Nanobody variants against a LexA repressor DNA-binding domain-containing protein

The starting design was a 120-residue nanobody that could not be placed with confidence anywhere on its target, a LexA repressor DNA-binding domain-containing protein from Microbacteriaceae. Nothing was measured in the lab: every structure and outcome here was computed.

The target sequence, possibly one domain of the protein: MPLFTELTADETAPVWARRAVRFIHRHTRERGQPPTFREVFAELAAHDPDAAERQEAWSSASVRYLTMVHWRRRGWIRFRREPRTLRSGPAAGELFTLGPTRYTPTRKSRA

The starting nanobody: QVQLVESGGGLVQAGGSLRLSCAASGFTFSIIEMNWFRRAPGKEREFVAAIRWRSGSTFYTDSVQGRFTISRDHAKNTVSLQMNSLRPEDTAVYYCAAEDVYSFREFSYWGQGTRVTVSA

Predicted structure:
Amino acid sequence: MPLFTELTADETAPVWARRAVRFIHRHTRERGQPPTFREVFAELAAHDPDAAERQEAWSSASVRYLTMVHWRRRGWIRFRREPRTLRSGPAAGELFTLGPTRYTPTRKSRA
Amino acid sequence: QVQLVESGGGLVQAGGSLRLSCAASGFTFSIIEMNWFRRAPGKEREFVAAIRWRSGSTFYTDSVQGRFTISRDHAKNTVSLQMNSLRPEDTAVYYCAAEDVYSFREFSYWGQGTRVTVSA
């Protein structure tokens, strides 16, 4: 599956967005400021078992930007034009619903 | 520290072609990706195309795939957008954008835009 599709599809995006929101909170707490989009993507790539096969996509500013815009439209994150303004969004709570959801990729992240 | 200047916009009939160019100057050695965005009247700015500066890998929005080609010229520090089979819905101000290795934010450098009008 192409990375951008996996980061934005209804069945797979929530897993990635949940990890991103957790990292945003952790980074802000530990470093005193939010991460950049690049720092978020570095964290996510570290949890992608296929990272080597899709390294160009993980390093693409366009994939990063379009993913973040998509997640903002879903209400999971928010950000302004200025750097380091990344925050959880008003709908981020749905990423952390109680108990496991039926959402399971075919192999762990992809199966 | 990087300045971007677009050129090549104009008026063209549907089905026609235009070639946009974006010249980069200043501290350009650190650029890692160059991009085209566009903003149609009354709409938000949208991504069009990107090129990784070293590898030449490209990425396009679906609506321009197969019609537009982004390319780079390392010697001139330029990126170009060849726009073929133009449609009225391609009418927009087109912006060049760049990301460098030192930026703290996505697309830290933007040009002023060049206007493209596609008449029916």
């Amino acid at each position: 599956m192409p990375l951008f599709t996996e980061l934005t599809a209804d069945e797979t995006a929530p897993v990635w967005a949940r990890r991103a929101v957790r990292f945003i909170h952790r980074h802000t707490r530990e470093r005193g400021q939010p991460p950049t989009f690049r720092e978020v993507f570095a964290e996510l790539a570290a949890h992608d078992p296929d990272a080597a096969e899709r390294q160009e996509a993980w390093s693409s500013a366009s994939v990063r930007y379009l993913t973040m815009v998509h997640w903002r439209r879903r209400g999971w994150i928010r950000f302004r034009r200025e750097p380091r303004t990344l925050r959880s969004g008003p709908a981020a709570g749905e990423l952390f619903t109680l108990g496991p959801t039926r959402y399971t990729p075919t192999r762990k992240s992809r199966a | 520290q990087v300045q971007l200047v677009e050129s090549g916009g104009g008026l063209v009939q549907a089905g026609g072609s235009l070639r946009l160019s974006c010249a980069a100057s200043g501290f350009t050695f650190s650029i890692i990706e160059m991009n085209w965005f566009r903003r149609a009247p009354g709409k938000e700015r949208e991504f069009v195309a990107a090129i990784r500066w070293r590898s030449g890998s490209t990425f396009y929005t679906d609506s321009v795939q197969g019609r537009f080609t982004i390319s780079r010229d390392h010697a001139k520090n330029t990126v170009s957008l060849q726009m073929n089979s133009l449609r009225p819905e391609d009418t927009a101000v087109y912006y060049c954008a760049a990301e460098d290795v030192y930026s703290f934010r996505e697309f830290s450098y933007w040009g002023q835009g060049t206007r493209v009008t596609v008449s029916a």

Numbering runs sequentially along each chain and follows no antibody scheme. Each mutant was made from, and compared with, the best design up to that point, called the current lead.

S103->E put a negative charge into the binder's CDR3, replacing a serine with no reliably assigned partner. The mutation was predicted to render the binder less potent at binding the target. The pose remained uncertain, so no contact could explain the loss.

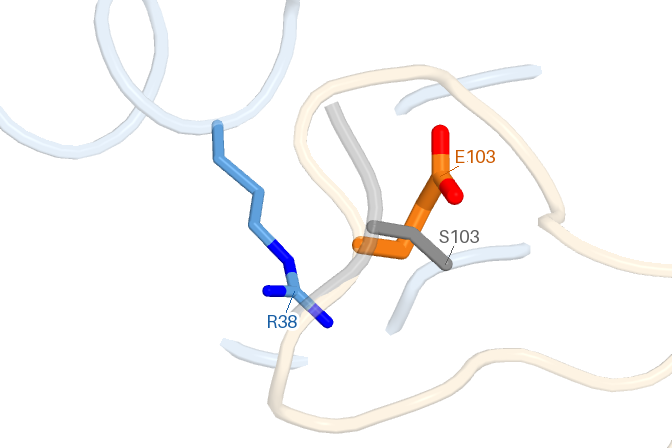
S103->E near target R38, with the old side chain in gray, the new one in orange and target residues in blue. The close-ups each come from a single predicted structure, whose polar contacts are dashed; only those that persist from model to model count as bonds in the text.

Y102->E exchanged the neighboring CDR3 tyrosine, whose contacts were equally unknown, for glutamate. The computed verdict was a probable impairment. This mutant also lacked a settled position, leaving it unclear whether the missing ring or the added charge was responsible.

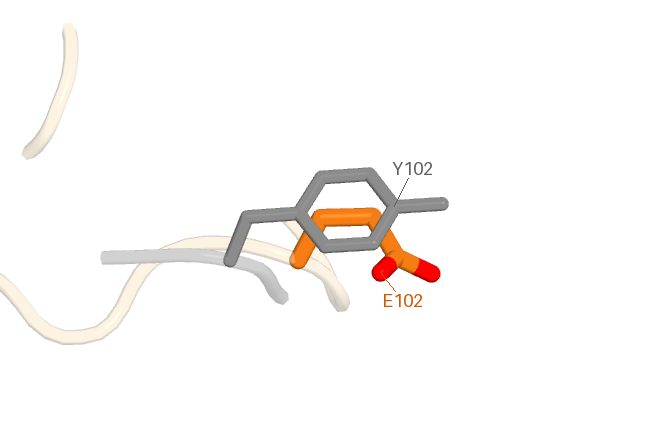
Y102->E, with no target residue close enough to be drawn.

V101->R replaced a small hydrophobic CDR3 residue, again without known partners, with a long, positively charged one. The mutant was expected to bind less avidly than the current lead. No dependable interface emerged to suggest why.

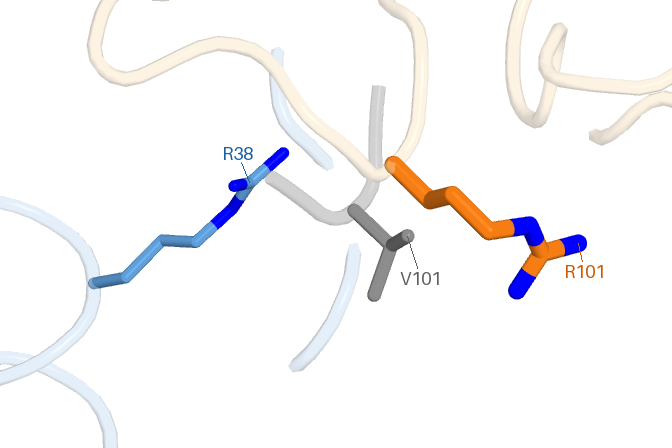
V101->R, shown with target R38.

A50->L enlarged a CDR2 alanine whose place against the target was undefined. The predicted binding call was a loss. Leucine may have been too bulky, but without a trustworthy pose that was only a guess. The starting design remained the current lead.

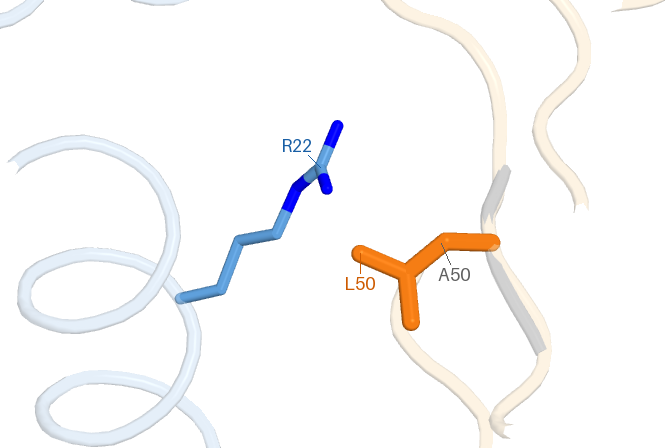
A50->L with target R22, the old binder laid onto the new pose.

R105->W traded a CDR3 arginine with no established contacts for a large aromatic side chain. In the prediction, this variant bound the target worse. Its placement was still doubtful and offered no structural explanation.

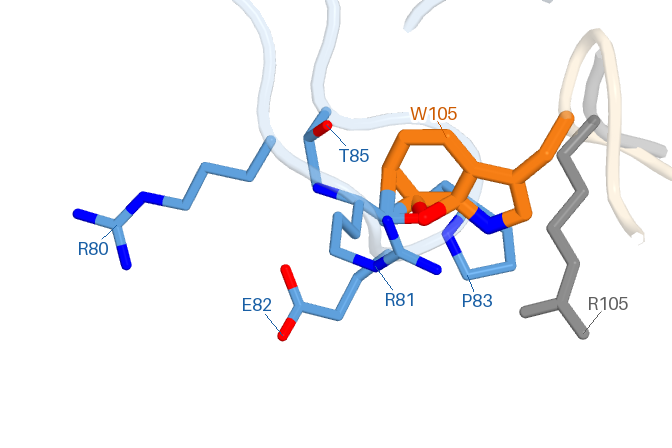
R105->W beside target R80, R81, E82, P83 and T85.

F104->L swapped a CDR3 phenylalanine, also without assignable contacts, for a smaller aliphatic residue. With this mutation, the binder was predicted to grip the target far better. The complex now had a well-defined pose, in which binder L104 rested against P83 in a target loop. Leucine plausibly kept a hydrophobic surface for the proline while letting CDR3 settle where the rigid ring had not. This mutant became the current lead.

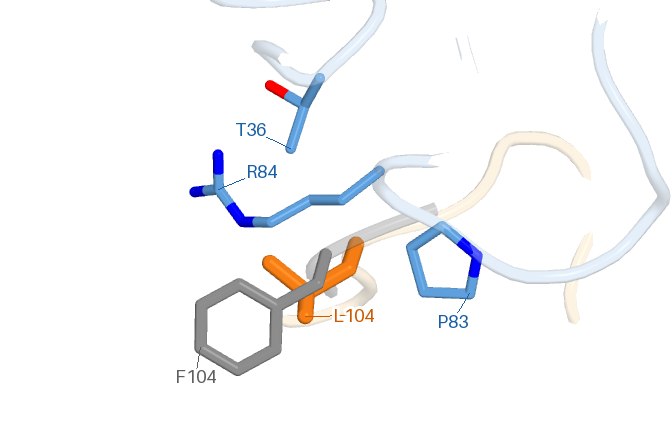
F104->L among target T36, P83 and R84.

E106->S shortened a CDR3 glutamate that lay against target F37, A61 and R64 and formed a salt bridge with that arginine. The change rendered the binder far less potent in the binding prediction, and the pose became uncertain again. Serine has neither the reach nor the charge of glutamate, so the mutation probably removed an anchor on the target's helices.

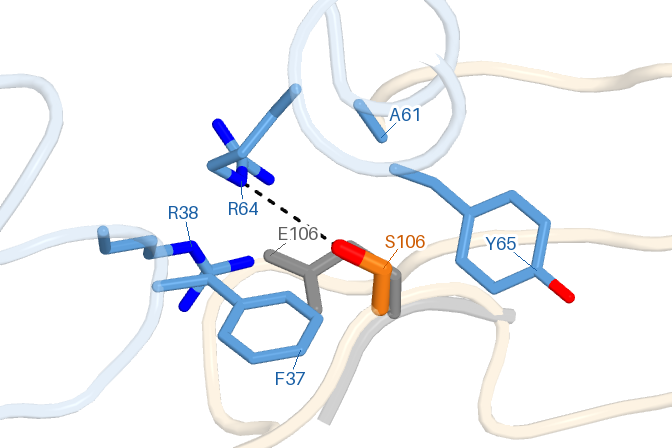
E106->S with target F37, R38, A61, R64 and Y65.

E99->W replaced another CDR3 glutamate, one that made salt bridges to target R38 and R64 and touched target A61. The computed result was a probable impairment, and a large one. The mutant could no longer be placed reliably. A neutral indole cannot balance the charge of those arginines, and its bulk may also have obstructed the approach to the helix.

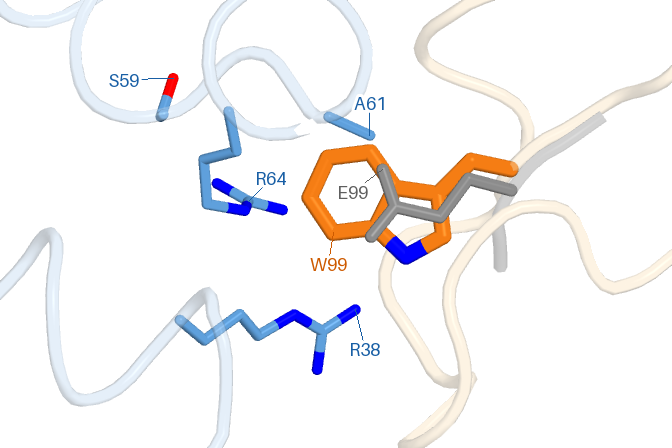
E99->W with target R38, S59, A61 and R64.

F107->Y added a hydroxyl to a CDR3 ring that sat against target A61 and Y65. The mutant was expected to bind about as well as the current lead. Tyrosine kept both contacts and added a hydrogen bond to the backbone of target S62, while binder R45 no longer lay near the like-charged target R81. The new bond may only have repaid the cost of taking the hydroxyl out of water. The mutation was not carried forward.

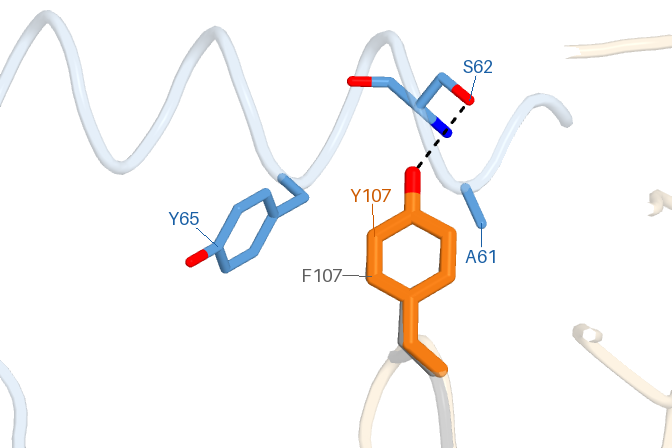
F107->Y against target A61, S62 and Y65.

E33->D shortened a CDR1 glutamate that hydrogen-bonded to the side chains of target S60 and S62 and to the backbone of target A61 and S62, and also leaned on A61. The computed binding call was a loss. Aspartate retained only the backbone bond to target A61. Elsewhere, binder F37 met target Y65 and binder S57 gained a hydrogen bond to target E56, but these did not make up the difference. Since the charge was unchanged, reach seemed to be what mattered at the start of this target helix.

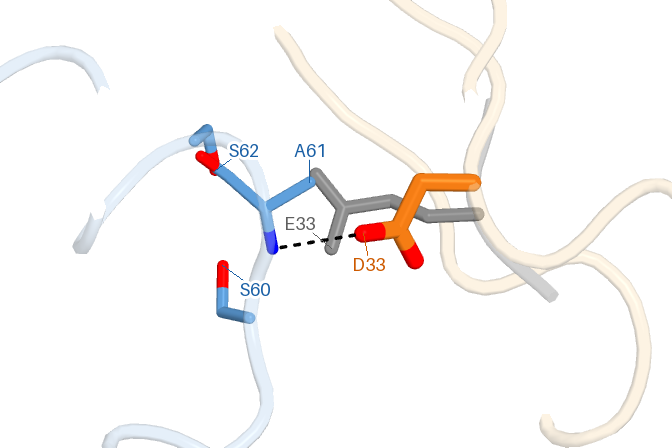
E33->D beside target S60, A61 and S62.

R52->Y altered a CDR2 arginine that formed a salt bridge with target E56, hydrogen-bonded to the side chain and backbone of target S59, and lay along target S59 and S60. As modelled, this variant bound the target worse. Tyrosine touched target E56 and S60 but made none of the polar bonds. Losing them probably outweighed any relief from binder R45 no longer sitting near target R81. The current lead still carried F104->L alone.

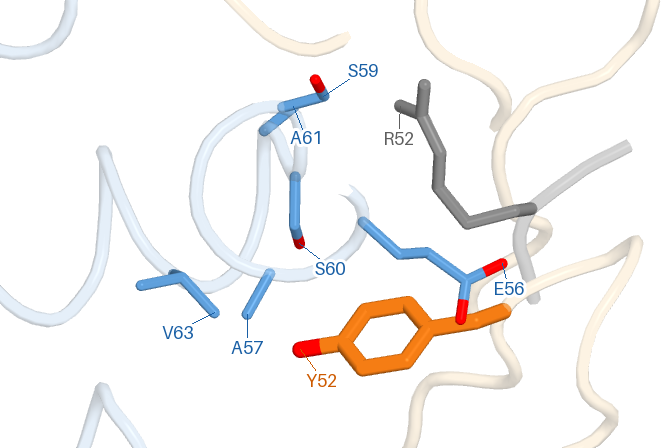
R52->Y with target E56, A57, S59, S60, A61 and V63.

S57->H enlarged a CDR2 serine that only grazed target E56. With histidine there, the binder was predicted to grip the target better. The ring made fuller contact with that glutamate, and binder F59 shifted from target F4 to target A57 and S60. Binder R52 lost its hydrogen bond to the side chain of target S59, and the close approach of binder R45 to target R81 disappeared. A larger polar residue probably filled the space beside target E56 better, although the surrounding shifts may have contributed. The current lead became S57->H/F104->L.

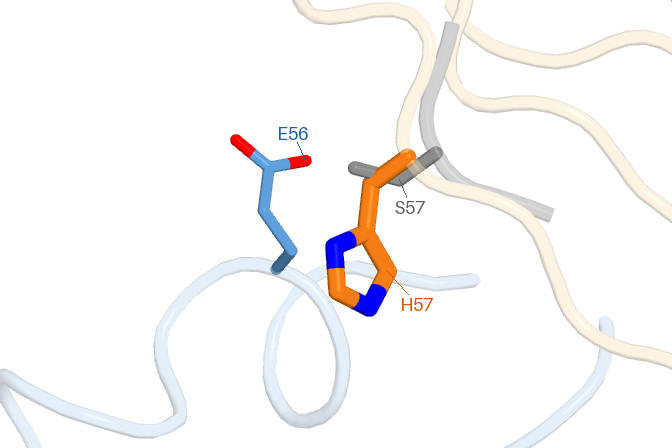
S57->H next to target E56.

N35->F put an aromatic ring in place of a CDR1 asparagine that hydrogen-bonded to target S62. The mutation was computed to render the binder far less potent at binding the target. Phenylalanine pressed against target A61 and S62 without that bond. Binder R52 and H57 gained hydrogen bonds to target S59 and E56, respectively, but packing was lost between binder R52 and target S59, and between binder F59 and target A57 and S60. The ring likely crowded a tight polar site and disturbed the seating of CDR2.

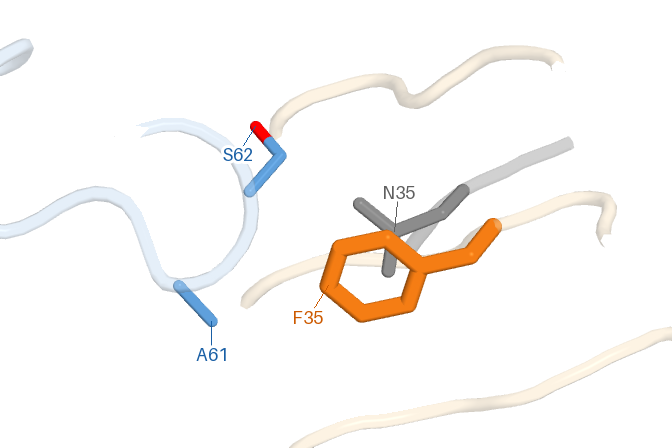
N35->F beside target A61 and S62.

A50->S added a hydroxyl to the CDR2 alanine, which in the current lead made only glancing contact with target S62. The prediction was a probable improvement. The new serine hydrogen-bonded to target S62, while binder N35 gave up its own bond to that residue. Binder F59 moved from target A57 and S60 onto the hydrophobic target F4 and L66. A small polar side chain appeared to suit this spot, consistent with the earlier loss for leucine, though that came in a different background. The current lead became A50->S/S57->H/F104->L.

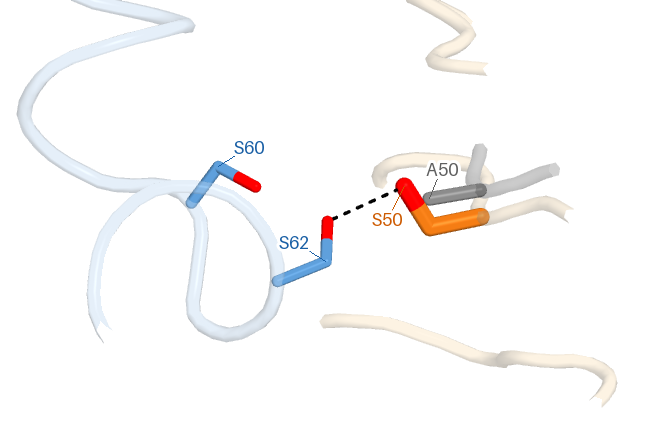
A50->S with target S60 and S62.

R105->S cut back a CDR3 arginine that rested on target P83. The mutant was expected to bind much as the current lead did. Serine only brushed target R81 and P83, binder E106 lost contact with target Y65, and binder R45 came near target R81 again. The arginine's packing therefore seemed dispensable, although the earlier tryptophan result cautioned against assuming that any residue would do. Arginine was retained.

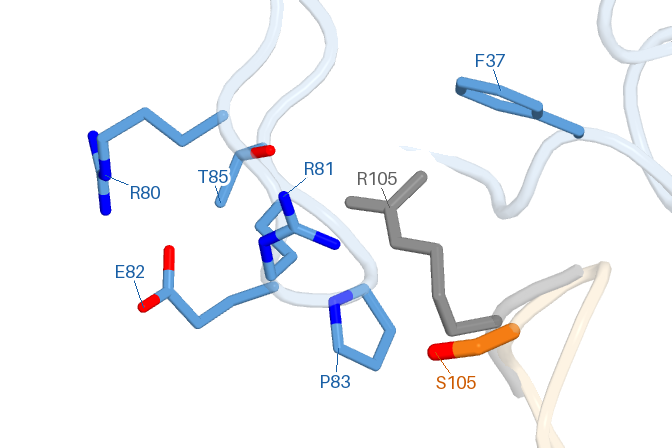
R105->S with target F37, R80, R81, E82, P83 and T85.

E106->M put a neutral side chain of similar length in place of the CDR3 glutamate, which now touched target F37, A61, R64 and Y65 and held its salt bridge to R64. The predicted binding call was a large loss. Methionine kept all of those packing partners and lacked only the salt bridge. Together with the serine result, this pointed to the negative charge as the essential feature of the position.

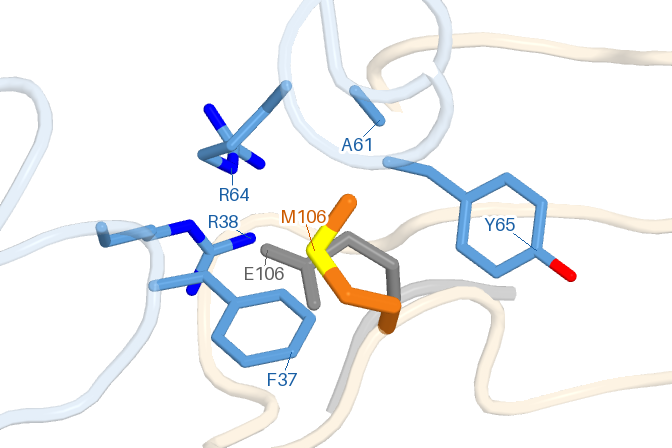
E106->M among target F37, R38, A61, R64 and Y65.

E33->D was tried again, this time with binder S50 and H57 present. The glutamate still hydrogen-bonded to target S60 and S62 and to the backbone of target A61 and S62, and it lay against target S60 and A61. Here the variant was predicted to bind far worse. Aspartate again kept only the backbone bond to target A61, and binder F59 lost contact with target V63. The shorter reach was again the likely cause, and the penalty may have been larger because no new contacts formed elsewhere.

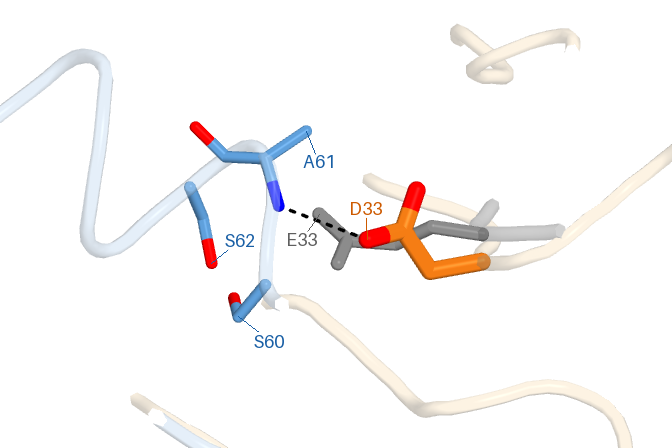
E33->D shown with target S60, A61 and S62.

The best design overall was A50->S/S57->H/F104->L, which had a confidently predicted interface and ranked far above the start.

Its sequence: QVQLVESGGGLVQAGGSLRLSCAASGFTFSIIEMNWFRRAPGKEREFVASIRWRSGHTFYTDSVQGRFTISRDHAKNTVSLQMNSLRPEDTAVYYCAAEDVYSLREFSYWGQGTRVTVSA

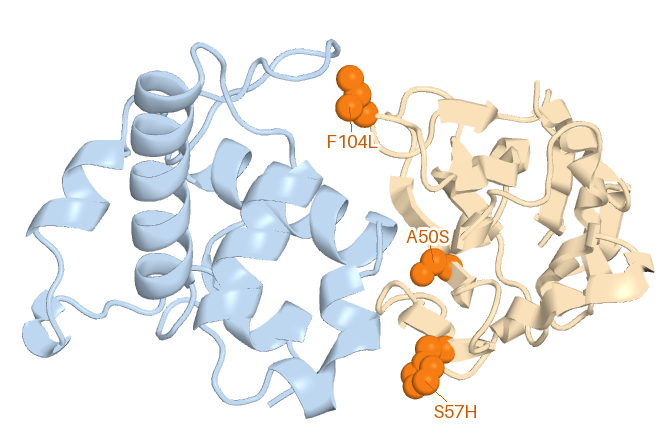
The whole final complex, with the target in pale blue, the binder in pale orange and the side chains that differ from the start as orange spheres.

On this target, the predictions favored a binder that surrounded the helix beginning at target A61 with precisely placed charges and hydrogen bonds. Binder glutamates carried much of the interface: E33 reached target S60, A61 and S62, E99 paired with target R38 and R64, and E106 paired with target R64. The backbone of binder D100 and S103 also held target R38. Around target E56, the preferred binder residues were arginine at 52 for the salt bridge and histidine at 57 for packing, with binder S55 adding a hydrogen bond.

Near target S62, the predictions favored compact polar residues on the binder, serine at 50 and asparagine at 35. Against target P83, they strongly preferred leucine to phenylalanine at binder position 104. Binder F47, F59 and F107 supplied aromatic packing across target F4, V63, Y65 and L66, though the first two were never varied. Tyrosine at binder position 107 and serine at 105 were tolerated without benefit. The binder changes to avoid, by these predictions, were shortening E33, removing the charge of E99, E106 or R52, and placing a large ring at 35. Leucine at 50, arginine at 101, glutamate at 102 or 103 and tryptophan at 105 were also disfavored, but were tested only in a design whose pose was uncertain.